Target, an exported protein from Granulibacter bethesdensis (possibly a single domain of it): MKSRQYWVLSLLAIGTCVLGSVSAQAEPPLISEVWARPSIGAERPGVAYLTIRGRGEGDRVVSFSTPVASSAELHRTTMEHGIMHMDTASGLDIPANGTVRLAPGGYHIMLMGLKQGLKVGDHFPLTLTFQHAGAQTVDAVVATGGNGAHDQHVKDHH

Starting design, a 64-residue helical minibinder: MSNYEEIEKMMKEFEKYLEKYGELGKKAIKKLREYAEKNYDKISPLQFFAYNEMLLSEVEKAAQ

Computed backbone of the complex, before any changes:
Amino acid sequence: MKSRQYWVLSLLAIGTCVLGSVSAQAEPPLISEVWARPSIGAERPGVAYLTIRGRGEGDRVVSFSTPVASSAELHRTTMEHGIMHMDTASGLDIPANGTVRLAPGGYHIMLMGLKQGLKVGDHFPLTLTFQHAGAQTVDAVVATGGNGAHDQHVKDHH
Amino acid sequence: MSNYEEIEKMMKEFEKYLEKYGELGKKAIKKLREYAEKNYDKISPLQFFAYNEMLLSEVEKAAQ
């Protein structure tokens, strides 16, 4: 709940008023098609993909995490004069009612320092932290290409 | 000890993985070898990983 000031008002008061606190949770982004490719052993990074549909006023993904890796980083690939370049992206804007898709050859989530190799059929949690919606955890499935990706909603814990 | 030694090690790992895709795998192995040979002094191991992952993704999609 955001306080307009120190409240002064009737302290009433205070713990009260549930006014206005709900907007932070209205219409969080929808996350779907969460999948990762099987890894080439534990020594190489993992790679994960997903789709995000913005709702409400839109949002921004500011970080990723998962217990199966030491870190999860958003990267973007580009091809320039026949050489693939890769840059770390600081975040990903999700327009209101827009769709942002991570896919091979574009944006992807690099899973650095995998604790174990990823095998087809494995599941693991992936947490996206949104600037406004906060942390949202989804289930990723390890699959080869379009076989294991499927639509998923962020689980609602209201 | 060098980027190029790491690139060669990674190339062999991807080649082994690609062998299970038959002719599609053989074509991909040729592509990744040509890419490495041409660019080994211009790319990092992580850049090479990204290239190989893209190529593997294409092979797996084609094999469905």

The site lay on the target's strands and neighboring loops. The binder's third helix crossed a surface that included target Val47, Met84, Met86 and Met110, and reached target Arg37. Its first helix ran beside target Ile40 and Arg44, and its second met target Ile83 and Met84. All structures and binding outcomes here were predicted by computer, and none was measured. Each mutant was made from the running best and compared with it.

## Mutant 1: E60I

Binder Glu60, in the third helix, formed a salt bridge with target Arg37 and rested against Thr144. The predicted effect of E60I on target engagement was a large reduction. Isoleucine still touched Thr144 but could not pair with the arginine, which probably explained the loss.

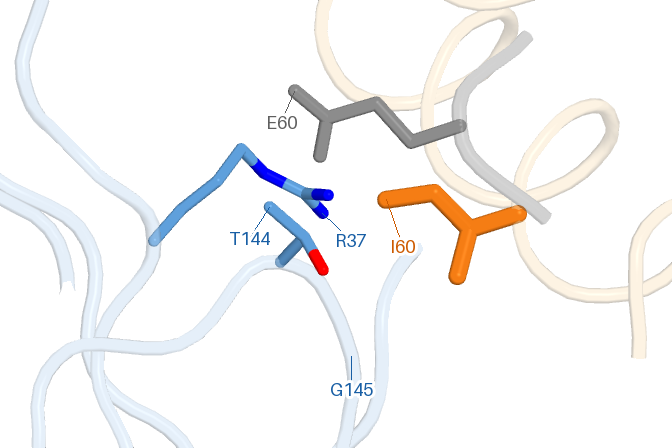
E60I near target Arg37, Thr144 and Gly145, with the old side chain gray, the new one orange and target residues blue. Only one of the repeated predictions is pictured each time, with dashes for its possible hydrogen bonds; some don't hold up in repeat predictions, and the text doesn't count them.

## Mutant 2: Y21L+E53R

Binder Tyr21 only grazed target Thr144, while binder Glu53 paired with target Arg37 and lay against Val47. Relative to the running best, Y21L+E53R was predicted to bind far worse. No reliable bound arrangement emerged. Placing a positive charge beside Arg37 was a plausible cause, though the edits were not separated.

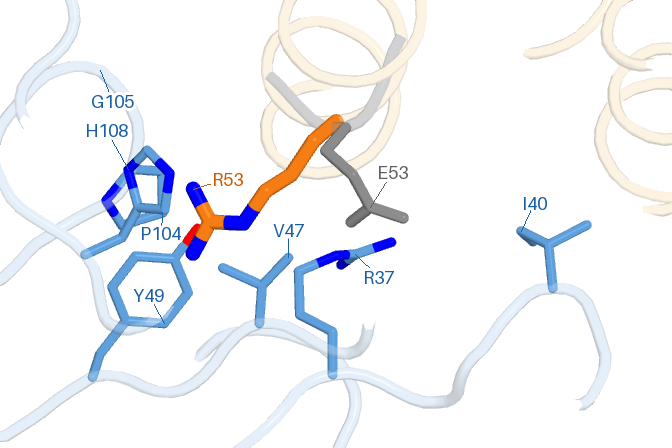
E53R laid onto the earlier design's pose, near target Arg37, Val47 and Tyr49.

## Mutant 3: N39R+F49Y

Binder Asn39 brushed target Gly82 and Ile83, and binder Phe49 sat against target Arg44, Pro45, Val47 and Met110. N39R+F49Y hindered predicted binding. The new arginine and tyrosine hydrogen-bonded to the target backbone at Gly82 and Pro45, respectively. The ring gained target Met86 but left Arg44 and Val47, so the new bonds may not have repaid the altered packing.

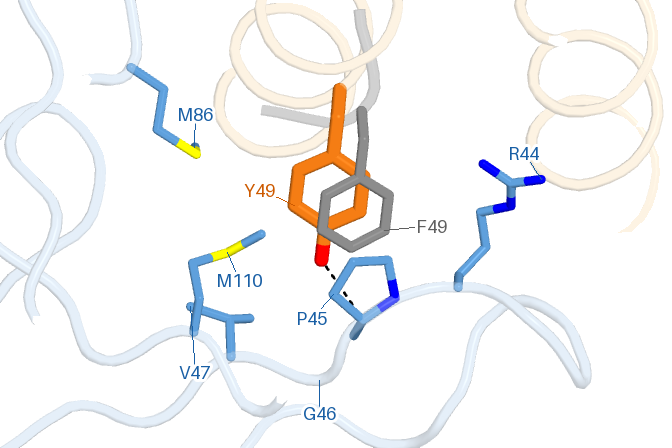
F49Y among target Arg44, Pro45, Val47, Met86 and Met110.

## Mutant 4: E6R+Y35L

Binder Glu6 formed a salt bridge with target Arg44. Binder Tyr35 leaned on target Ile83 and hydrogen-bonded to the Met84 backbone. With E6R+Y35L, modelled engagement was comparable to the running best, and the edits were not kept. Leu35 made no lasting contact, but Arg6 paired with target Glu43. The first helix traded Arg44 contacts for target Ala42 and Glu43, perhaps offsetting the missing tyrosine.

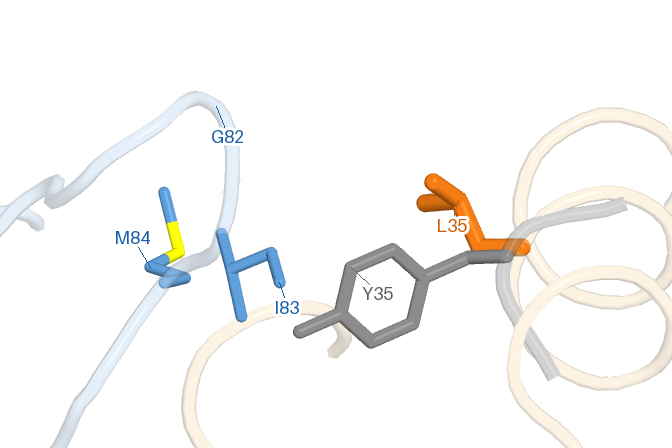
Y35L beside target Gly82, Ile83 and Met84.

## Mutant 5: E53D

E53D shortened the third-helix glutamate that paired with target Arg37 and touched Val47. This mutant was predicted to bind better and became the running best. Asp53 kept the salt bridge, packed against Arg37 and added a hydrogen bond to target Tyr49. The shorter side chain probably placed the same negative charge where both partners could use it.

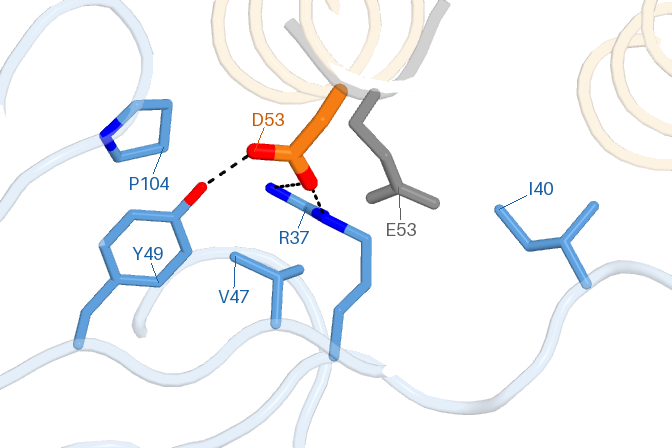
E53D near target Arg37, Val47 and Tyr49.

## Mutant 6: Y35F+Q47L

Binder Tyr35 and Gln47 both hydrogen-bonded to the backbone of target Met84, and the tyrosine also touched Ile83. Y35F+Q47L weakened predicted binding. Both replacements packed on Met84, but neither side chain could form a hydrogen bond. This exposed stretch of backbone seemed to prefer a polar partner.

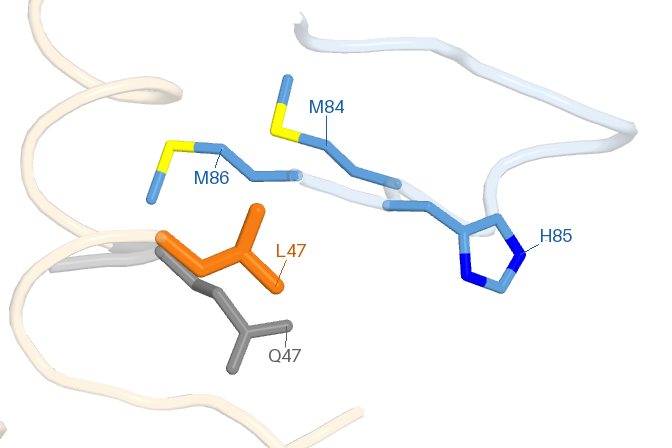
Q47L beside target Met84, His85 and Met86.

## Mutant 7: Y35I

Y35I replaced only the second-helix tyrosine that reached target Ile83 and Met84. Computed engagement fell far below the running best. Isoleucine held no steady contact, suggesting that the tyrosine's reach and hydroxyl mattered. Leucine had lost these contacts too in mutant 4, but there E6R may have compensated. Isoleucine, branched close to the backbone, may also have suited the helix less.

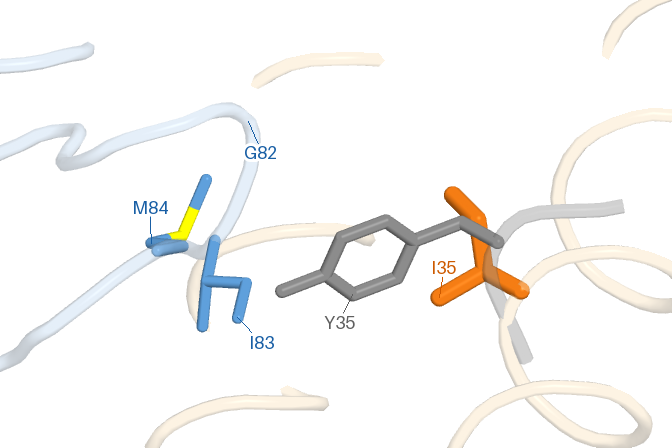
Y35I beside target Gly82, Ile83 and Met84.

## Mutant 8: E13I+Y51F

Binder Glu13 touched target Gly41 and formed a salt bridge with Arg44, while binder Tyr51 rested on target Met79. E13I+Y51F was expected to bind far worse than the running best. The mutant could not be placed on the target with confidence. It lacked both a negative charge and a hydroxyl, and their separate effects remained unknown.

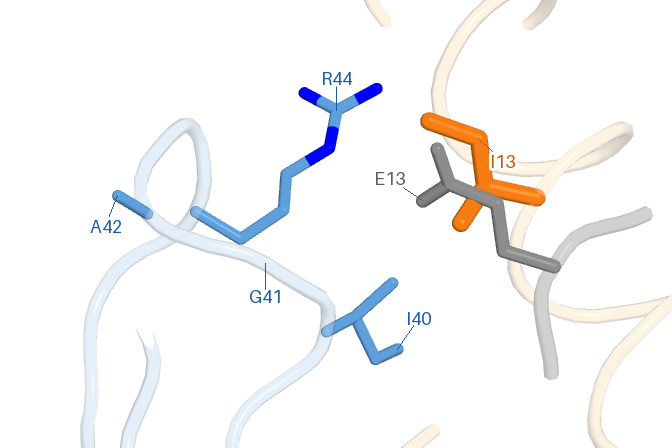
E13I near target Ile40, Gly41 and Arg44.

## Mutant 9: E13R+F14L

In the first helix, binder Glu13 paired with target Arg44 and binder Phe14 lay on target Ile40. For this binder, E13R+F14L was predicted to hinder binding. Arg13 paired with target Glu43 instead, and Leu14 still touched Ile40. Binder Glu6 lost Arg44 and binder Gln47 lost its bond to target Met84, so a wider rearrangement may have outweighed the new salt bridge.

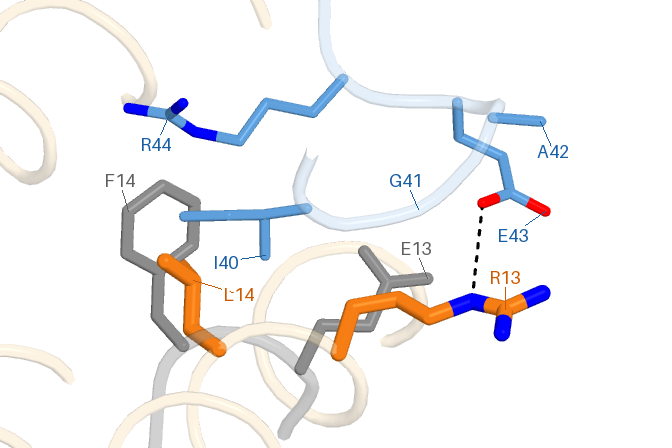
E13R+F14L near target Ile40, Gly41, Glu43 and Arg44.

## Mutant 10: L46I+E60D

Binder Leu46 nestled against target Met86, Met110 and Met112. Binder Glu60 paired with target Arg37, touched Thr144 and hydrogen-bonded to the Gly145 backbone. L46I+E60D reduced modelled engagement. Asp60 retained all those partners, whereas Ile46 lost Met112. A poorer fit among the methionines was possible, but neither edit was tested alone.

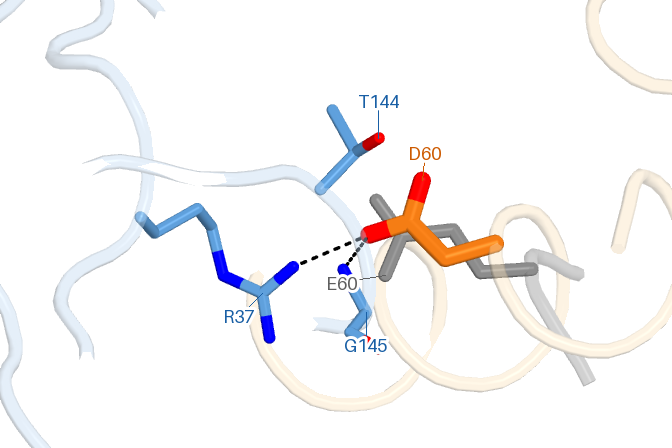
E60D near target Arg37, Thr144 and Gly145.

## Mutant 11: Y51L

Binder Tyr51, midway along the third helix, lay against target Met79. Relative to the running best, Y51L was predicted to bind far worse. Leucine merely skimmed target Met84, and binder Gln47 and Met54 lost their own contacts with that residue. The tyrosine may therefore have helped position its neighbors.

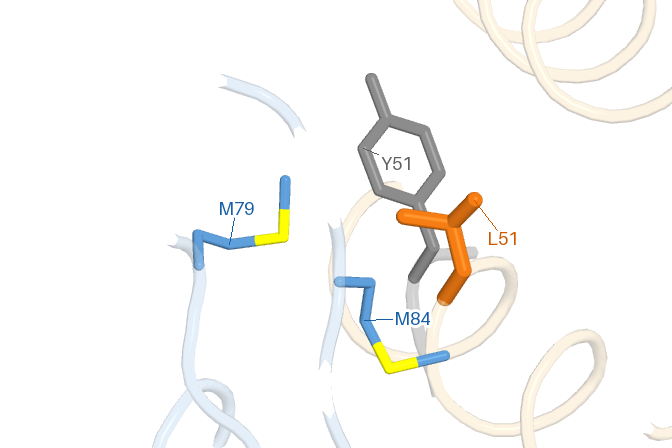
Y51L near target Met79 and Met84.

## Mutant 12: M10E+L46K

Binder Met10 packed along target Arg44, and binder Leu46 met target Met86, Met110 and Met112. M10E+L46K severely hindered predicted binding. Glu10 paired with Arg44, but binder Glu6 and Glu13 lost their salt bridges to it. Lys46 scarcely reached Met86. A charge probably suited the methionine patch poorly, although either edit could have contributed.

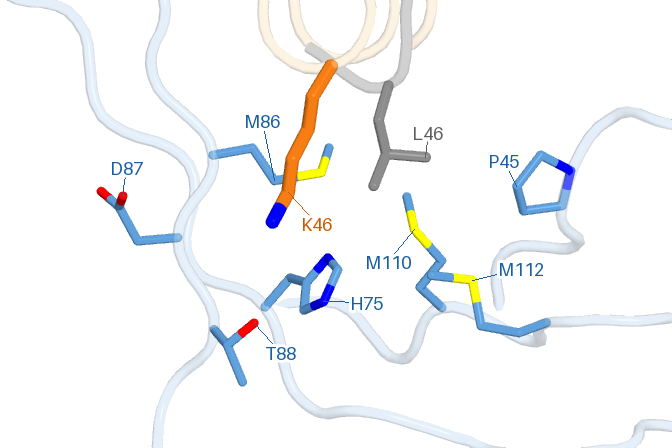
L46K near target Met86, Met110 and Met112.

## Mutant 13: F14Y+Q47E

Binder Phe14 rested on target Ile40, and binder Gln47 hydrogen-bonded to the target Met84 backbone. F14Y+Q47E improved predicted engagement, and both edits joined E53D in the running best. Tyr14 stayed on Ile40. Glu47 packed against target His85 and Met86 and bonded to the Met86 backbone, probably accepting a hydrogen bond from its amide. That was the more visible change, but the gain could be credited only to the pair.

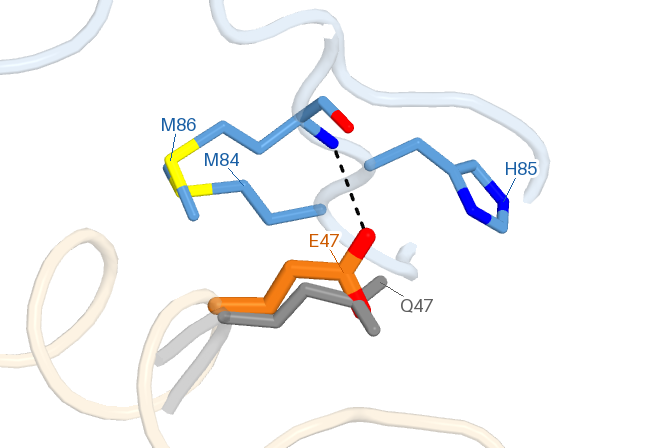
Q47E beside target Met84, His85 and Met86.

## Mutant 14: A50W

Binder Ala50, in the third helix, made only glancing contact with target Thr77, Met84, Met86 and His108. A50W was computed to bind far worse than the running best. Tryptophan packed against target Val47, Thr77, Met86, His108 and Met110, but binder Met10 and Glu13 lost Arg44, and binder Tyr35 lost Ile83. The ring was probably too large for the space and displaced the rest of the binder.

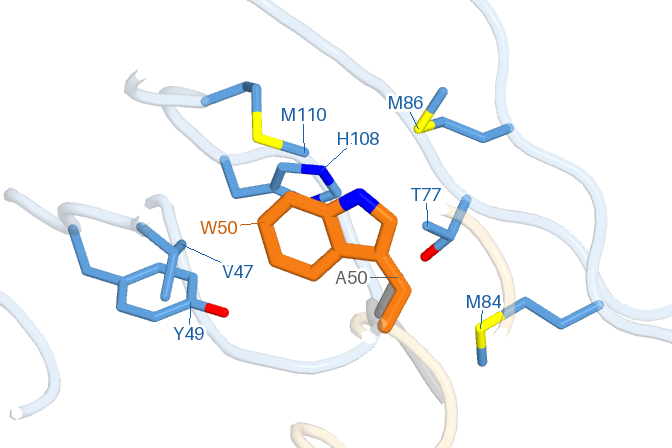
A50W among target Val47, Thr77, Met86, His108 and Met110.

## Mutant 15: M10Y

Binder Met10, in the first helix, lay along target Arg44. M10Y was predicted to hinder binding. Tyrosine left the arginine and only grazed target Glu43. A flexible methionine could perhaps follow the arginine's long side chain more closely than a rigid ring could.

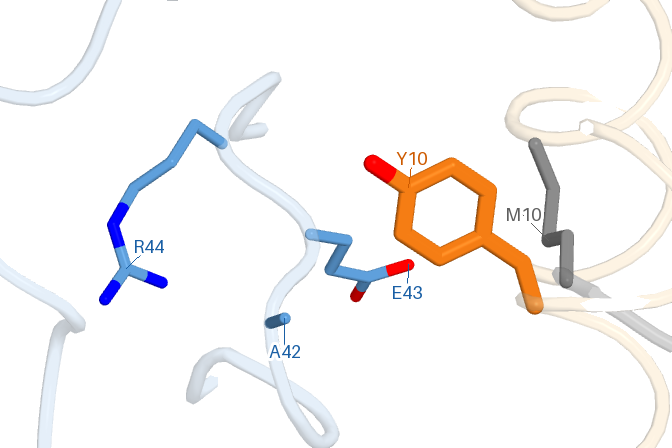
M10Y near target Ala42, Glu43 and Arg44.

## Mutant 16: Y17M+M54L

Binder Tyr17 touched target Ile40, and binder Met54 touched target Met79, Met84, Pro104 and Gly105. Y17M+M54L left modelled engagement about the same and was not carried forward. Met17 had no lasting contact, while Leu54 kept all but Met79. Binder Glu13 now packed on Ile40, possibly covering for the tyrosine.

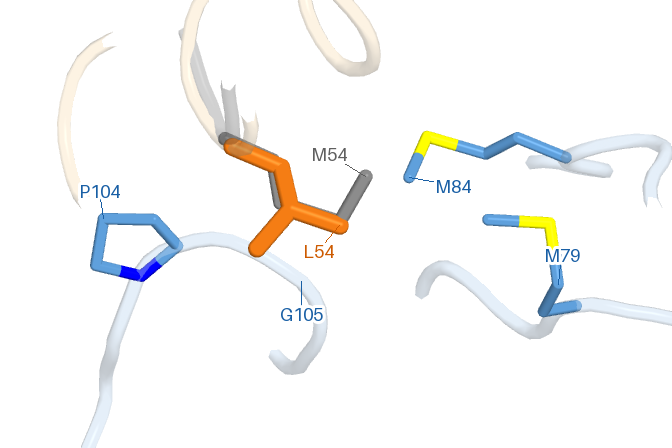
M54L among target Met79, Met84, Pro104 and Gly105.

## Mutant 17: E13Q+A50V

Binder Glu13 touched target Gly41 and paired with Arg44, and binder Ala50 sat loosely over target Thr77, Met84, Met86 and His108. E13Q+A50V was expected to bind about as well as the running best, which stayed in place. Gln13 kept a hydrogen bond to Arg44, and Val50 packed against the residues alanine had only brushed. Both edits may have been tolerated, or a gain from one may have masked a loss from the other.

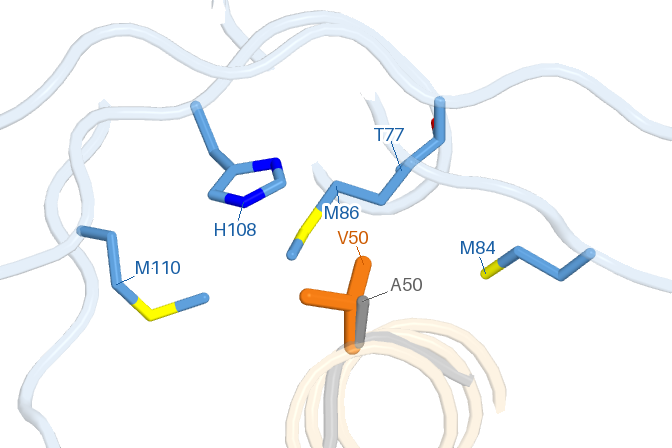
A50V among target Thr77, Met84, Met86 and His108.

## Mutant 18: D53A+L56R

Binder Asp53 paired with target Arg37 and hydrogen-bonded to target Tyr49, and binder Leu56 leaned on the same arginine. D53A+L56R greatly hindered predicted binding. No dependable bound structure was found. As in mutant 2, an acid was removed and a positive charge added near Arg37, which probably turned attraction into repulsion.

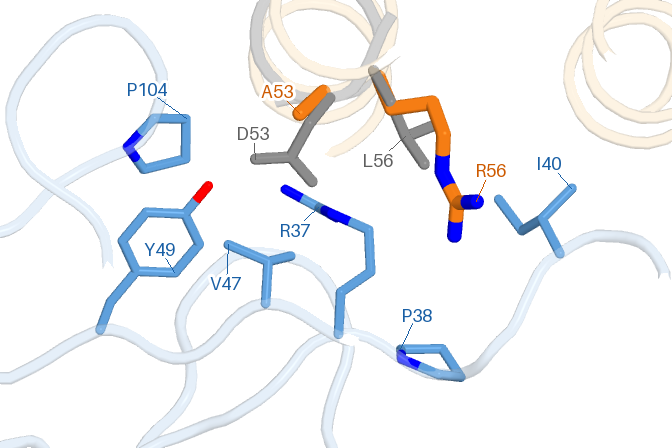
D53A+L56R laid onto the earlier design's pose, near target Arg37, Ile40 and Tyr49.

## Mutant 19: F49I+L56F

Binder Phe49 packed against target Pro45, Val47 and Met110, and binder Leu56 against target Arg37. F49I+L56F lowered predicted engagement. Phe56 kept Arg37 and added target Ile40, but Ile49 lost Met110 and only skimmed Arg44, Pro45 and Val47. Isoleucine may have been too small to replace the ring, though its effect was not isolated.

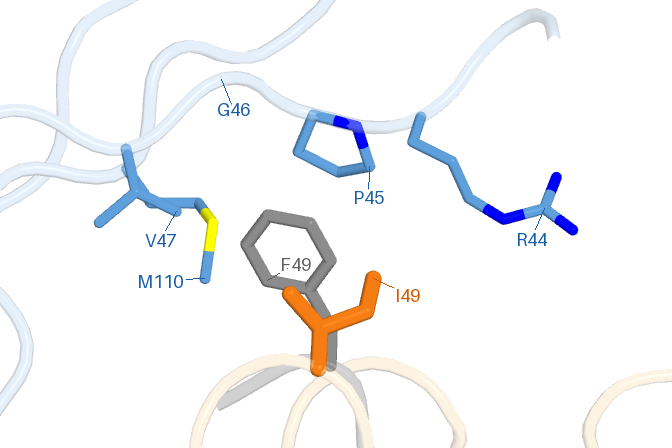
F49I near target Arg44, Pro45, Val47 and Met110.

## The best design and what the predictions favored

Mutant 13 was the best overall, carrying F14Y+Q47E+E53D. It was predicted to bind better than the starting design, with a confidently modelled interface.

Final sequence: MSNYEEIEKMMKEYEKYLEKYGELGKKAIKKLREYAEKNYDKISPLEFFAYNDMLLSEVEKAAQ

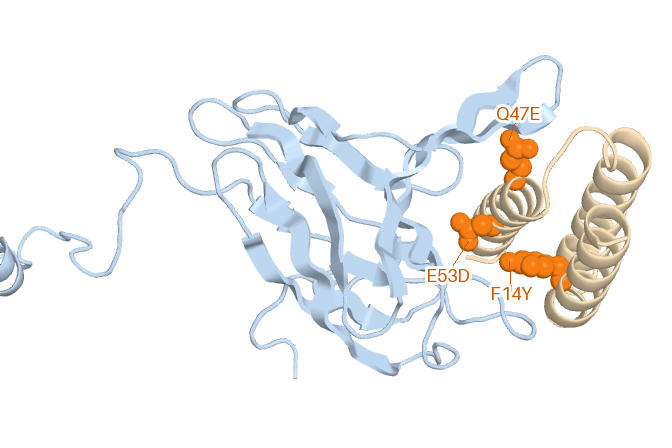
The final complex, with the target pale blue, the binder pale orange and side chains that differ from the start as orange spheres.

The predictions favored acidic side chains around target Arg37: aspartate at binder position 53, which also reached target Tyr49, and glutamate at 60. Along the target's Ile83 to Met86 strand, they favored side chains able to both pack and hydrogen-bond to the backbone, namely binder Tyr35 and Glu47, the latter tested only together with Tyr14.

On the target's methionine-rich surface, the favored binder residues were Leu46, Phe49 and Tyr51, with alanine or possibly valine at 50 and methionine or possibly leucine at 54. Beside the target loop from Ile40 to Arg44, the predictions favored binder Met10, an aromatic ring at 14, and glutamate or possibly glutamine at 13.

The clearest things to avoid were removing the acid at binder position 60, placing a bulky ring at 10 or 50, and replacing Tyr35 with isoleucine or Tyr51 with leucine. Paired edits also argued against positive charge near target Arg37 or among the target's methionines.